Designing a nanobody against a DUF2750 protein

How does a binder grip a surface that mixes charged side chains, greasy ones and exposed loop backbone? Covering nonpolar atoms generally pays, but every polar group pulled out of water needs a new partner. That is the problem at this site on a DUF2750 domain-containing protein from Rhodanobacteraceae. All structures and outcomes here are computed predictions, not laboratory measurements.

Target sequence: MKEIEAVSKLSREARVEHFIKRVVGHEELWGIQRDGWVLAGNGSGLEVFQVWPHEEYARLCCVGEWEDCEPAAISMDDFMNTFVPDFDEKRIVVGVFYTPTDNGVLMPPYELAQQLQAHEDEWY

Starting nanobody: QVQLQESGGGLVQPGGSLRLSCAASGSFSPSDLMGWYRQPPGKQREWVATILSPRFINYADSVKGRFAISRDNAKNTVYLQMNDLKPEDTAVYYCNAQTYPPDSWGQGTQVTVSS

Folding the sequences together gives this model.
Amino acid sequence: MKEIEAVSKLSREARVEHFIKRVVGHEELWGIQRDGWVLAGNGSGLEVFQVWPHEEYARLCCVGEWEDCEPAAISMDDFMNTFVPDFDEKRIVVGVFYTPTDNGVLMPPYELAQQLQAHEDEWY
Amino acid sequence: QVQLQESGGGLVQPGGSLRLSCAASGSFSPSDLMGWYRQPPGKQREWVATILSPRFINYADSVKGRFAISRDNAKNTVYLQMNDLKPEDTAVYYCNAQTYPPDSWGQGTQVTVSS
Repeated sequence: MKEIEAVSKLSREARVEHFIKRVVGHEELWGIQRDGWVLAGNGSGLEVFQVWPHEEYARLCCVGEWEDCEPAAISMDDFMNTFVPDFDEKRIVVGVFYTPTDNGVLMPPYELAQQLQAHEDEWY
Repeated sequence: QVQLQESGGGLVQPGGSLRLSCAASGSFSPSDLMGWYRQPPGKQREWVATILSPRFINYADSVKGRFAISRDNAKNTVYLQMNDLKPEDTAVYYCNAQTYPPDSWGQGTQVTVSS
């Protein structure tokens, strides 16, 4: 509870750092589902796949038009080997760590994969 | 906050070309989603093009094949190359950055396509 409040108040850039550390450490990340994985339109013609480091952060964002969505886990291996290549082919952008009051950081899928791989290599 | 300043608008004949520029300053990031919108006379603002990176670009159907968006992160600038211009492209063109809400908008640059 206190950690969630504290992390949610971090800048977007700090939340990305938190996301990367937690995802590498726990080998999982979270998206949201409603009859399949949810892609957000951003009003500018690009589709965004939003990701979070933990279920509770994703659930905080399941409000309004997304209140019927449910968080779902994705293993880091599935993300790196299946989701990222598929998103790149389909030109889907990844949105990292949105909160109810702040947008996440948008990046190409292979850019996020590179950041995750770089952090993993640092540990091992 | 990002500050945006458009330039490059003007009067051009049908079939002509213009290149719009949008200089960004302040807390601009290469990760910010950038776009162009336009407001034709008497109409609501409408989306034109969006860019995150060279591989992540999209256009409104009405401008596909005629307009090209690009960005130069070293110069903090976004461009809109407009070719084969038509009278219906007449509008005030606005640069947009999707940052922390609210989005950042430029003041606009007028493009007039007329004989």

Residues are numbered sequentially along each chain, without an antibody numbering scheme. Every change is in the nanobody, either in its binding loops (CDR1, CDR2 and CDR3) or in the supporting framework. Each candidate is built from and compared with the parent sequence, the best design so far.

1. Does changing leucine 52 to isoleucine and phenylalanine 56 to tyrosine reduce predicted affinity? In CDR2, Leu52 rests against target Val93, Leu106 and Met107, and Phe56 against target Arg91, Val93, Pro108 and Pro109. Result: Yes, predicted affinity falls. No reliable bound structure emerges, so contacts cannot show which change is responsible.

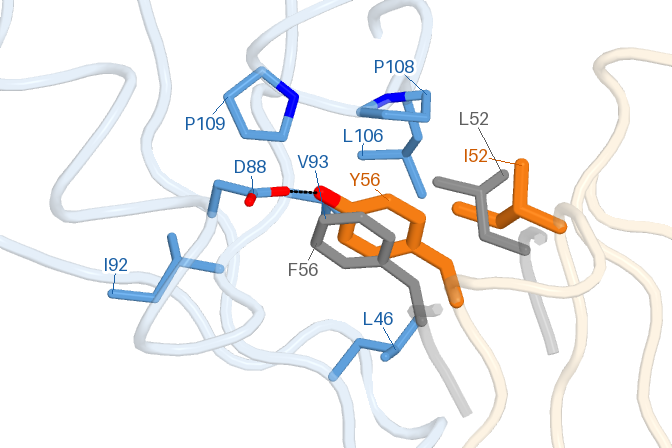
Leucine 52 to isoleucine and phenylalanine 56 to tyrosine near target Val93 and Pro108, with old side chains gray, new ones orange and target residues blue. Only one of the repeated predictions is pictured each time, with dashes for its possible hydrogen bonds; the text follows the consensus of the predictions, so the two can differ.

2. How do threonine 50 to methionine and arginine 55 to glycine affect the computed favorability of binding? In CDR2, Thr50 hydrogen-bonds to the target's Ser44 backbone and touches its Leu46. Arg55 makes a salt bridge with target Asp88 and a backbone hydrogen bond to target Arg91. Result: Computed favorability goes down. The binding geometry is uncertain, but neither replacement can supply the old side chain's polar interaction, a plausible cost.

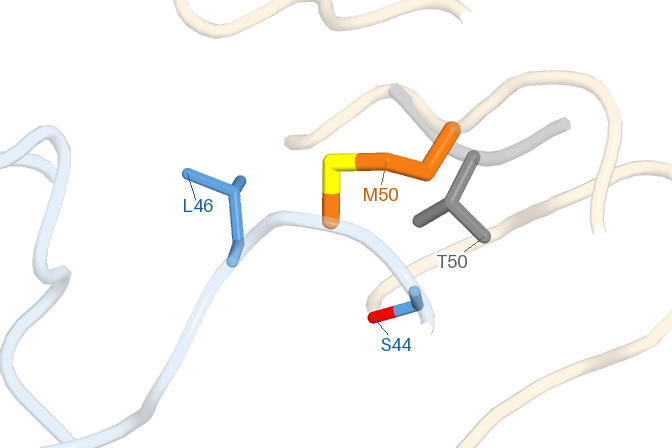
Threonine 50 to methionine, with target Ser44 and Leu46.

3. Does a candidate with phenylalanine 56 to glutamine and tyrosine 100 to arginine outperform the parent sequence? Phe56 covers the patch around target Val93, while Tyr100 in CDR3 hydrogen-bonds to the target's Thr101 backbone and touches its Asp102. Result: No, it is predicted to underperform. It has no dependable placement. Polar glutamine may suit that greasy patch poorly, though the two effects cannot be separated.

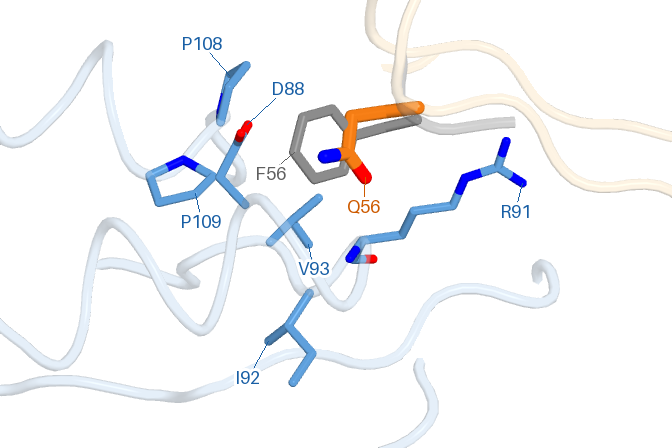
Phenylalanine 56 to glutamine, with target Arg91, Val93, Pro108 and Pro109.

4. What is the expected effect of threonine 50 to phenylalanine and phenylalanine 56 to leucine? Thr50 sits against target Ser44 and Leu46, and Phe56 against the target's Val93 patch. Result: They are expected to diminish binding. Again the complex is uncertain. Crowding and a lost hydroxyl at 50, or less coverage at 56, could be responsible.

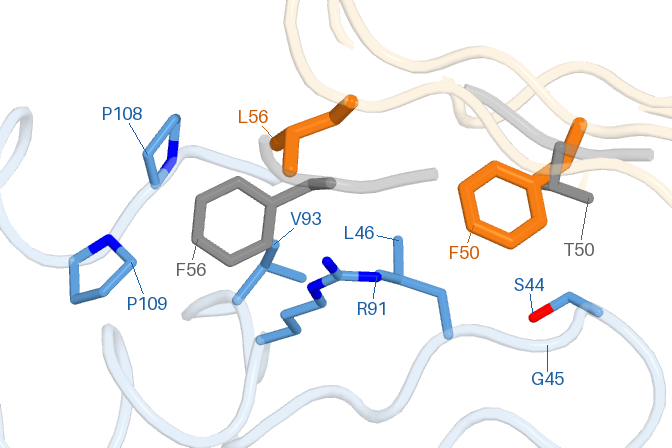
Threonine 50 to phenylalanine and phenylalanine 56 to leucine, with target Ser44, Leu46, Val93 and Pro108.

5. Is predicted binding worse with proline 101 to tyrosine and proline 102 to glycine? In CDR3, Pro101 only grazes target Asn103, and Pro102 has no lasting contact. Result: No, it is predicted to be better, and this becomes the parent sequence. Tyr101 lies against target Glu13 and hydrogen-bonds to it. The nanobody shifts, bringing Tyr100 onto that glutamate and adding hydrogen bonds from its Thr99 backbone to target Arg12 and from Arg55 to the target's Asp88 backbone. Asp32 loses its salt bridge to target Arg12, and Leu52 leaves target Leu106. Removing two rigid prolines may let the loop settle more favorably.

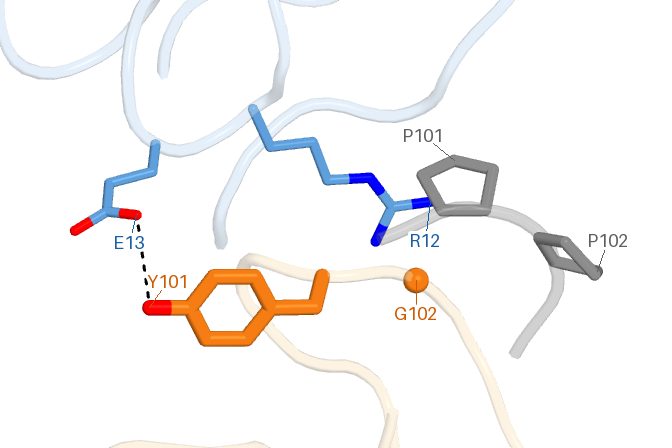
Proline 101 to tyrosine and proline 102 to glycine near target Arg12 and Glu13, with the old binder overlaid on the new pose.

6. Does asparagine 58 to alanine reduce predicted affinity? Asn58 in CDR2 lies against target Gly45. Result: No, it raises predicted affinity, and the change is kept. Ala58 holds the same contact, while binder Leu33 moves its packing from target Leu46 to Leu106. A methyl group may fit here without the cost of stripping water from an amide.

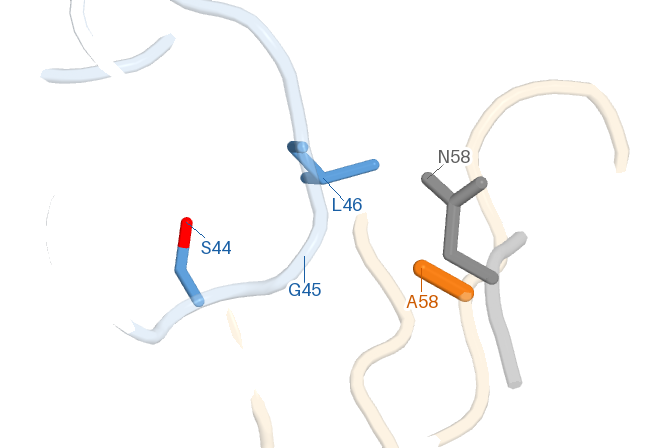
Asparagine 58 to alanine, with target Ser44, Gly45 and Leu46.

7. How does computed binding respond to glutamine 98 to valine and tyrosine 101 to asparagine? In CDR3, Gln98 brushes target Leu106, and Tyr101 rests on target Glu13. Result: Its computed favorability goes down. Val98 only skims target Arg12, Asn101 finds no steady partner, and binder Leu33 loses its packing against target Leu106. Losing the ring's contact may contribute, though neither change is isolated.

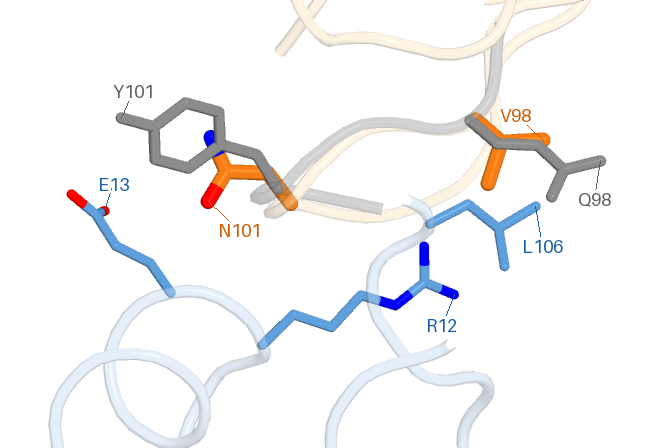
Glutamine 98 to valine and tyrosine 101 to asparagine, with target Arg12, Glu13 and Leu106.

8. Does combining leucine 52 to isoleucine with alanine 58 to glycine outperform the parent sequence? Leu52 now touches target Val93, Met107 and Pro108, and Ala58 touches target Gly45. Result: No, the pair is predicted to underperform. Ile52 meets target Leu46 and Pro108, while Gly58 scarcely reaches target Gly45 and Leu46. The missing methyl group is one plausible cause.

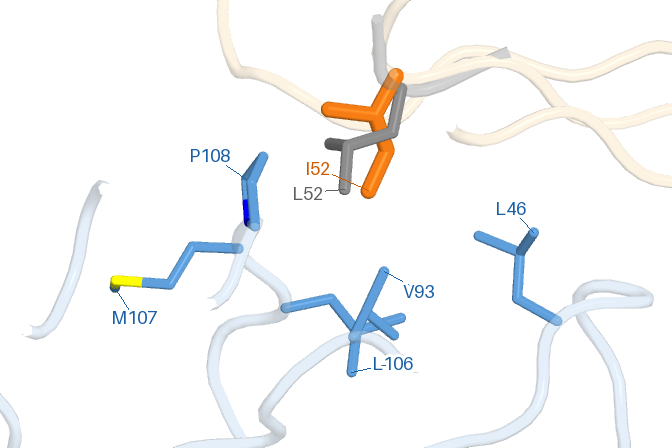
Leucine 52 to isoleucine, with target Leu46, Val93, Met107 and Pro108.

9. What should we expect from serine 31 to isoleucine? Ser31 in CDR1 lightly touches target Glu111. Result: Essentially no effect on binding is expected, and the parent sequence stays. Ile31 makes no persistent contact, so its added nonpolar surface apparently goes unused.

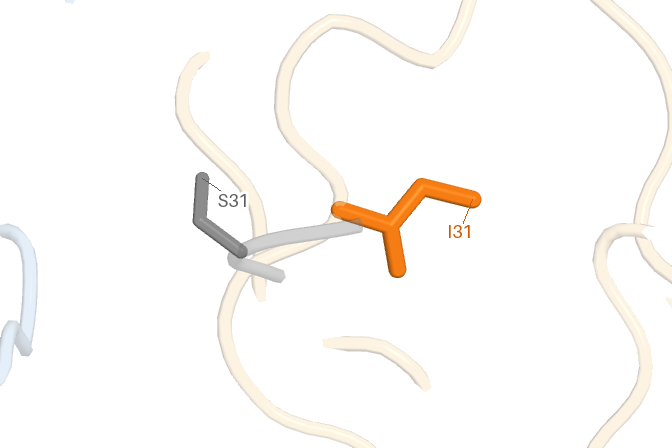
Serine 31 to isoleucine, with the old binder overlaid on the new pose and no target residue close enough to draw.

10. Is predicted binding worse with glutamine 98 to glutamate? Gln98 makes only glancing contact with target Leu106. Result: Yes, it is predicted to be worse. Glu98 has no stable contact, and binder Leu33 again loses its packing on target Leu106. Glutamine and glutamate are almost the same shape, so an unpartnered charge near the interface is a likely cost.

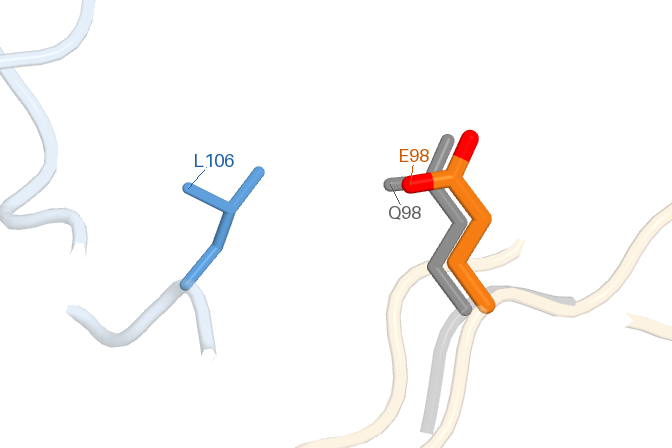
Glutamine 98 to glutamate, with target Leu106.

11. Do serine 31 to isoleucine and leucine 52 to isoleucine together reduce predicted affinity? Ser31 grazes target Glu111, and Leu52 lies on target Val93, Met107 and Pro108. Result: No, predicted affinity rises, and both are carried forward. Ile31 now presses on target Glu111, Ile52 meets target Leu46 and Pro108, and the backbones of binder Tyr100 and target Glu13 form a hydrogen bond. Since Ile31 alone is neutral, Ile52 seems to matter, by itself or in partnership. That also casts suspicion on the glycine in candidate 8.

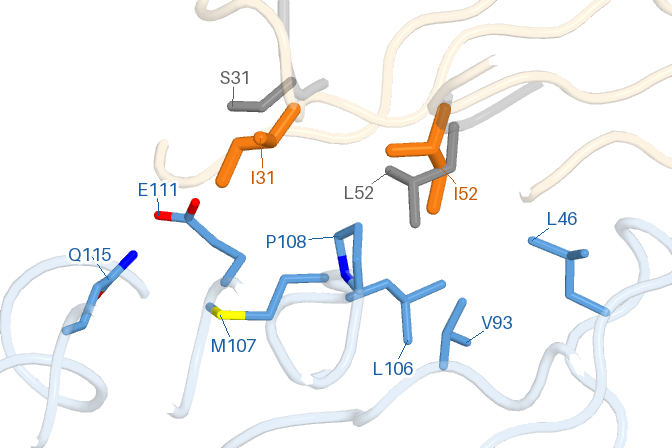
Serine 31 to isoleucine and leucine 52 to isoleucine, with target Leu46, Pro108 and Glu111.

12. How do serine 53 to threonine and tyrosine 100 to leucine affect the modelled favorability of binding? Ser53 in CDR2 has no regular contact. Tyr100 covers target Glu13, Val16 and Val105, and hydrogen-bonds to the target's Gln115 and Glu13 backbone. Result: Modelled favorability goes up, and both join the parent sequence. Thr53 just reaches target Pro108, and Leu100 keeps the packing without either hydrogen bond. These contacts do not clearly explain the gain or assign it to one change.

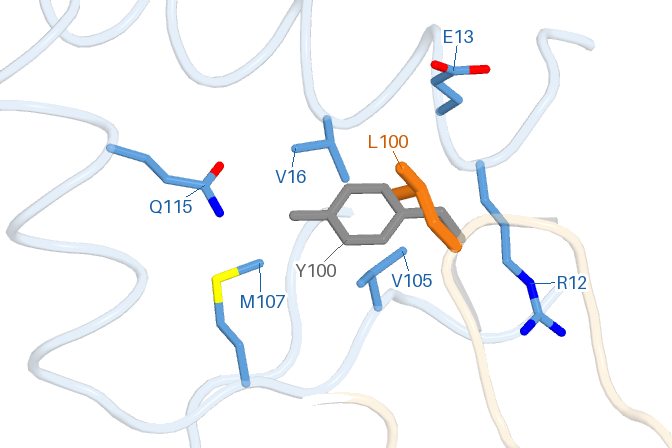
Tyrosine 100 to leucine, with target Glu13, Val16, Val105 and Gln115.

13. Does a candidate with phenylalanine 28 to leucine and leucine 100 to alanine outperform the parent sequence? Phe28 in CDR1 has no steady contact, while Leu100 rests on target Glu13, Val16 and Val105. Result: No, predicted performance is on par, and neither is kept. Leu28 also lacks a partner. Ala100 loses target Val16 but makes a backbone hydrogen bond with target Glu13, to which binder Tyr101 also bonds. These gains may offset the lost packing.

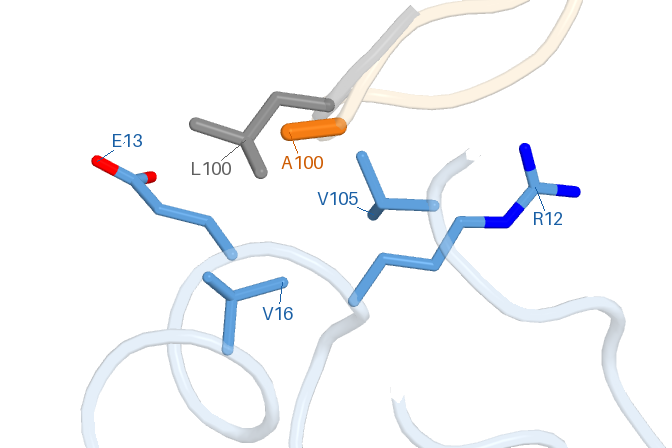
Leucine 100 to alanine, with target Glu13, Val16 and Val105.

14. What is the expected effect of leucine 33 to valine and leucine 100 to tyrosine? Leu33 in CDR1 skims target Asn42, Ser44, Leu46 and Leu106, and Leu100 covers the target's Val16 patch. Result: Binding is expected to stay about the same, so the parent sequence stands. Val33 rests on target Leu106, Tyr100 keeps the packing and bonds to target Gln115, and binder Ile52 loses target Leu46. Gains and losses may cancel.

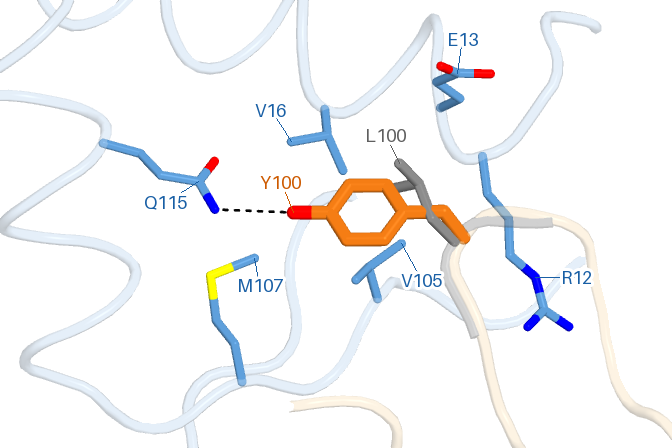
Leucine 100 to tyrosine, with target Glu13, Val16, Val105 and Gln115.

15. Is predicted binding worse with phenylalanine 56 to tyrosine alone? Phe56 lies across target Arg91, Val93, Pro108 and Pro109. Result: No, the two are predicted to be comparable, and phenylalanine stays. Tyr56 preserves those contacts and adds a hydrogen bond to target Asp88, which may merely replace bonds to water. The hydroxyl is tolerated in this background, whatever its role in candidate 1.

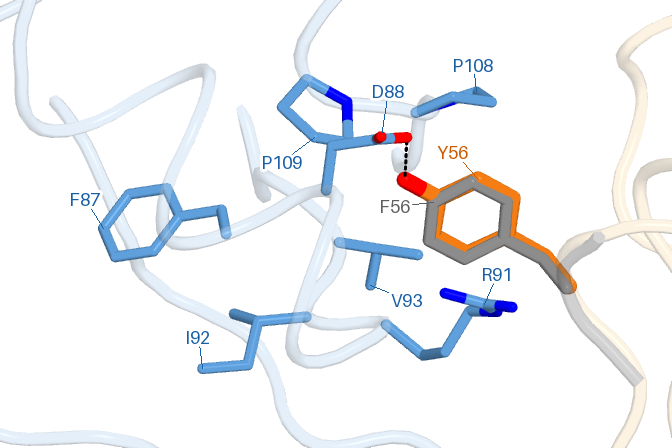
Phenylalanine 56 to tyrosine, with target Asp88, Arg91, Val93 and Pro109.

16. Do arginine 55 to tryptophan and phenylalanine 56 to arginine reduce predicted affinity? Arg55 holds target Asp88 through a salt bridge and a hydrogen bond to its backbone, despite the nearby positive charge of target Arg91. Phe56 covers the target's Val93 patch. Result: Yes, predicted affinity falls sharply. No trustworthy bound arrangement emerges. The pair removes the salt-bridging group and puts a charge where a ring meets nonpolar surface, and either could be costly.

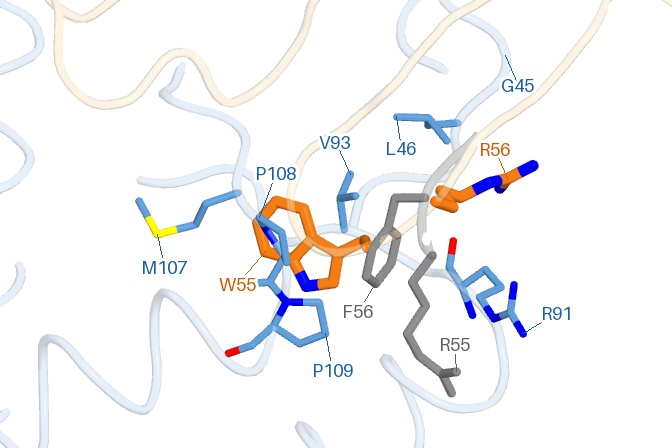
Arginine 55 to tryptophan and phenylalanine 56 to arginine, overlaid on the earlier design's pose near target Arg91, Val93 and Pro108.

17. How is computed binding affected by phenylalanine 56 to tyrosine with leucine 100 to tyrosine? The old residues cover the target's Val93 and Val16 patches, respectively. Result: Its computed favorability is essentially unaffected, and neither change is adopted. Both patches stay covered, while Tyr56, Tyr100 and Tyr101 add hydrogen bonds to target Asp88, Gln115 and Glu13, respectively. These bonds probably do little more than repay the cost of displacing water.

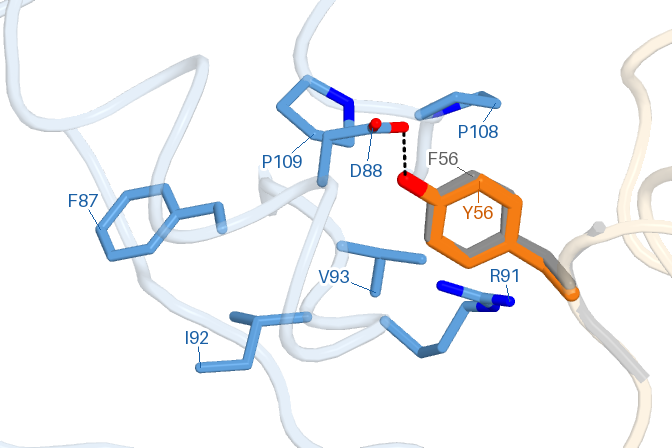
Phenylalanine 56 to tyrosine, with target Asp88, Val93, Pro108 and Pro109.

The best design overall is candidate 12, which has a confidently modelled interface and is predicted to bind far better than the starting nanobody. It carries Ile31, Ile52, Thr53, Ala58, Leu100, Tyr101 and Gly102.

Final sequence: QVQLQESGGGLVQPGGSLRLSCAASGSFSPIDLMGWYRQPPGKQREWVATIITPRFIAYADSVKGRFAISRDNAKNTVYLQMNDLKPEDTAVYYCNAQTLYGDSWGQGTQVTVSS

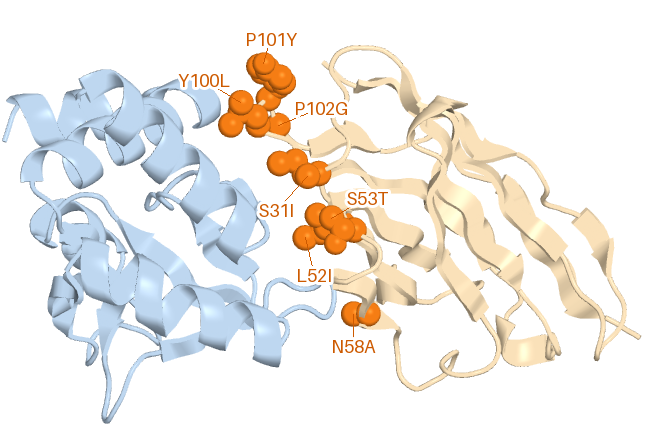
The whole final complex, with the target pale blue, the binder pale orange and side chains that differ from the start as orange spheres.

So what does this target want? In CDR2, the predictions favor an aromatic ring at 56 over target Val93, Pro108 and Pro109, beside an arginine at 55 paired with target Asp88. They favor compact residues against the target's Ser44 to Leu46 loop: Thr50 with its hydroxyl, branched Ile52 and small Ala58. The evidence for 50, 52 and 55 comes only from paired changes. Framework Tyr37 and Trp47 also meet this loop, while Ile31 in CDR1 reaches target Glu111.

In CDR3, the predictions favor tyrosine and glycine over prolines at 101 and 102, with the ring on target Glu13. They also favor neutral Gln98, which in the final complex hydrogen-bonds to target Ser44. The binder's Asp103 and Thr99 backbone hold target Arg12. Position 100 appears permissive, with leucine, tyrosine and alanine all reaching target Glu13 and Val105.

The predictions disfavor a negative charge at 98, as well as the combinations that enlarge 50, shrink 58 to glycine, or remove Arg55 or the rings at 56 and 101. Once the nonpolar patches are covered, extra hydrogen bonds from tyrosines at 56 and 100 bring no further predicted gain.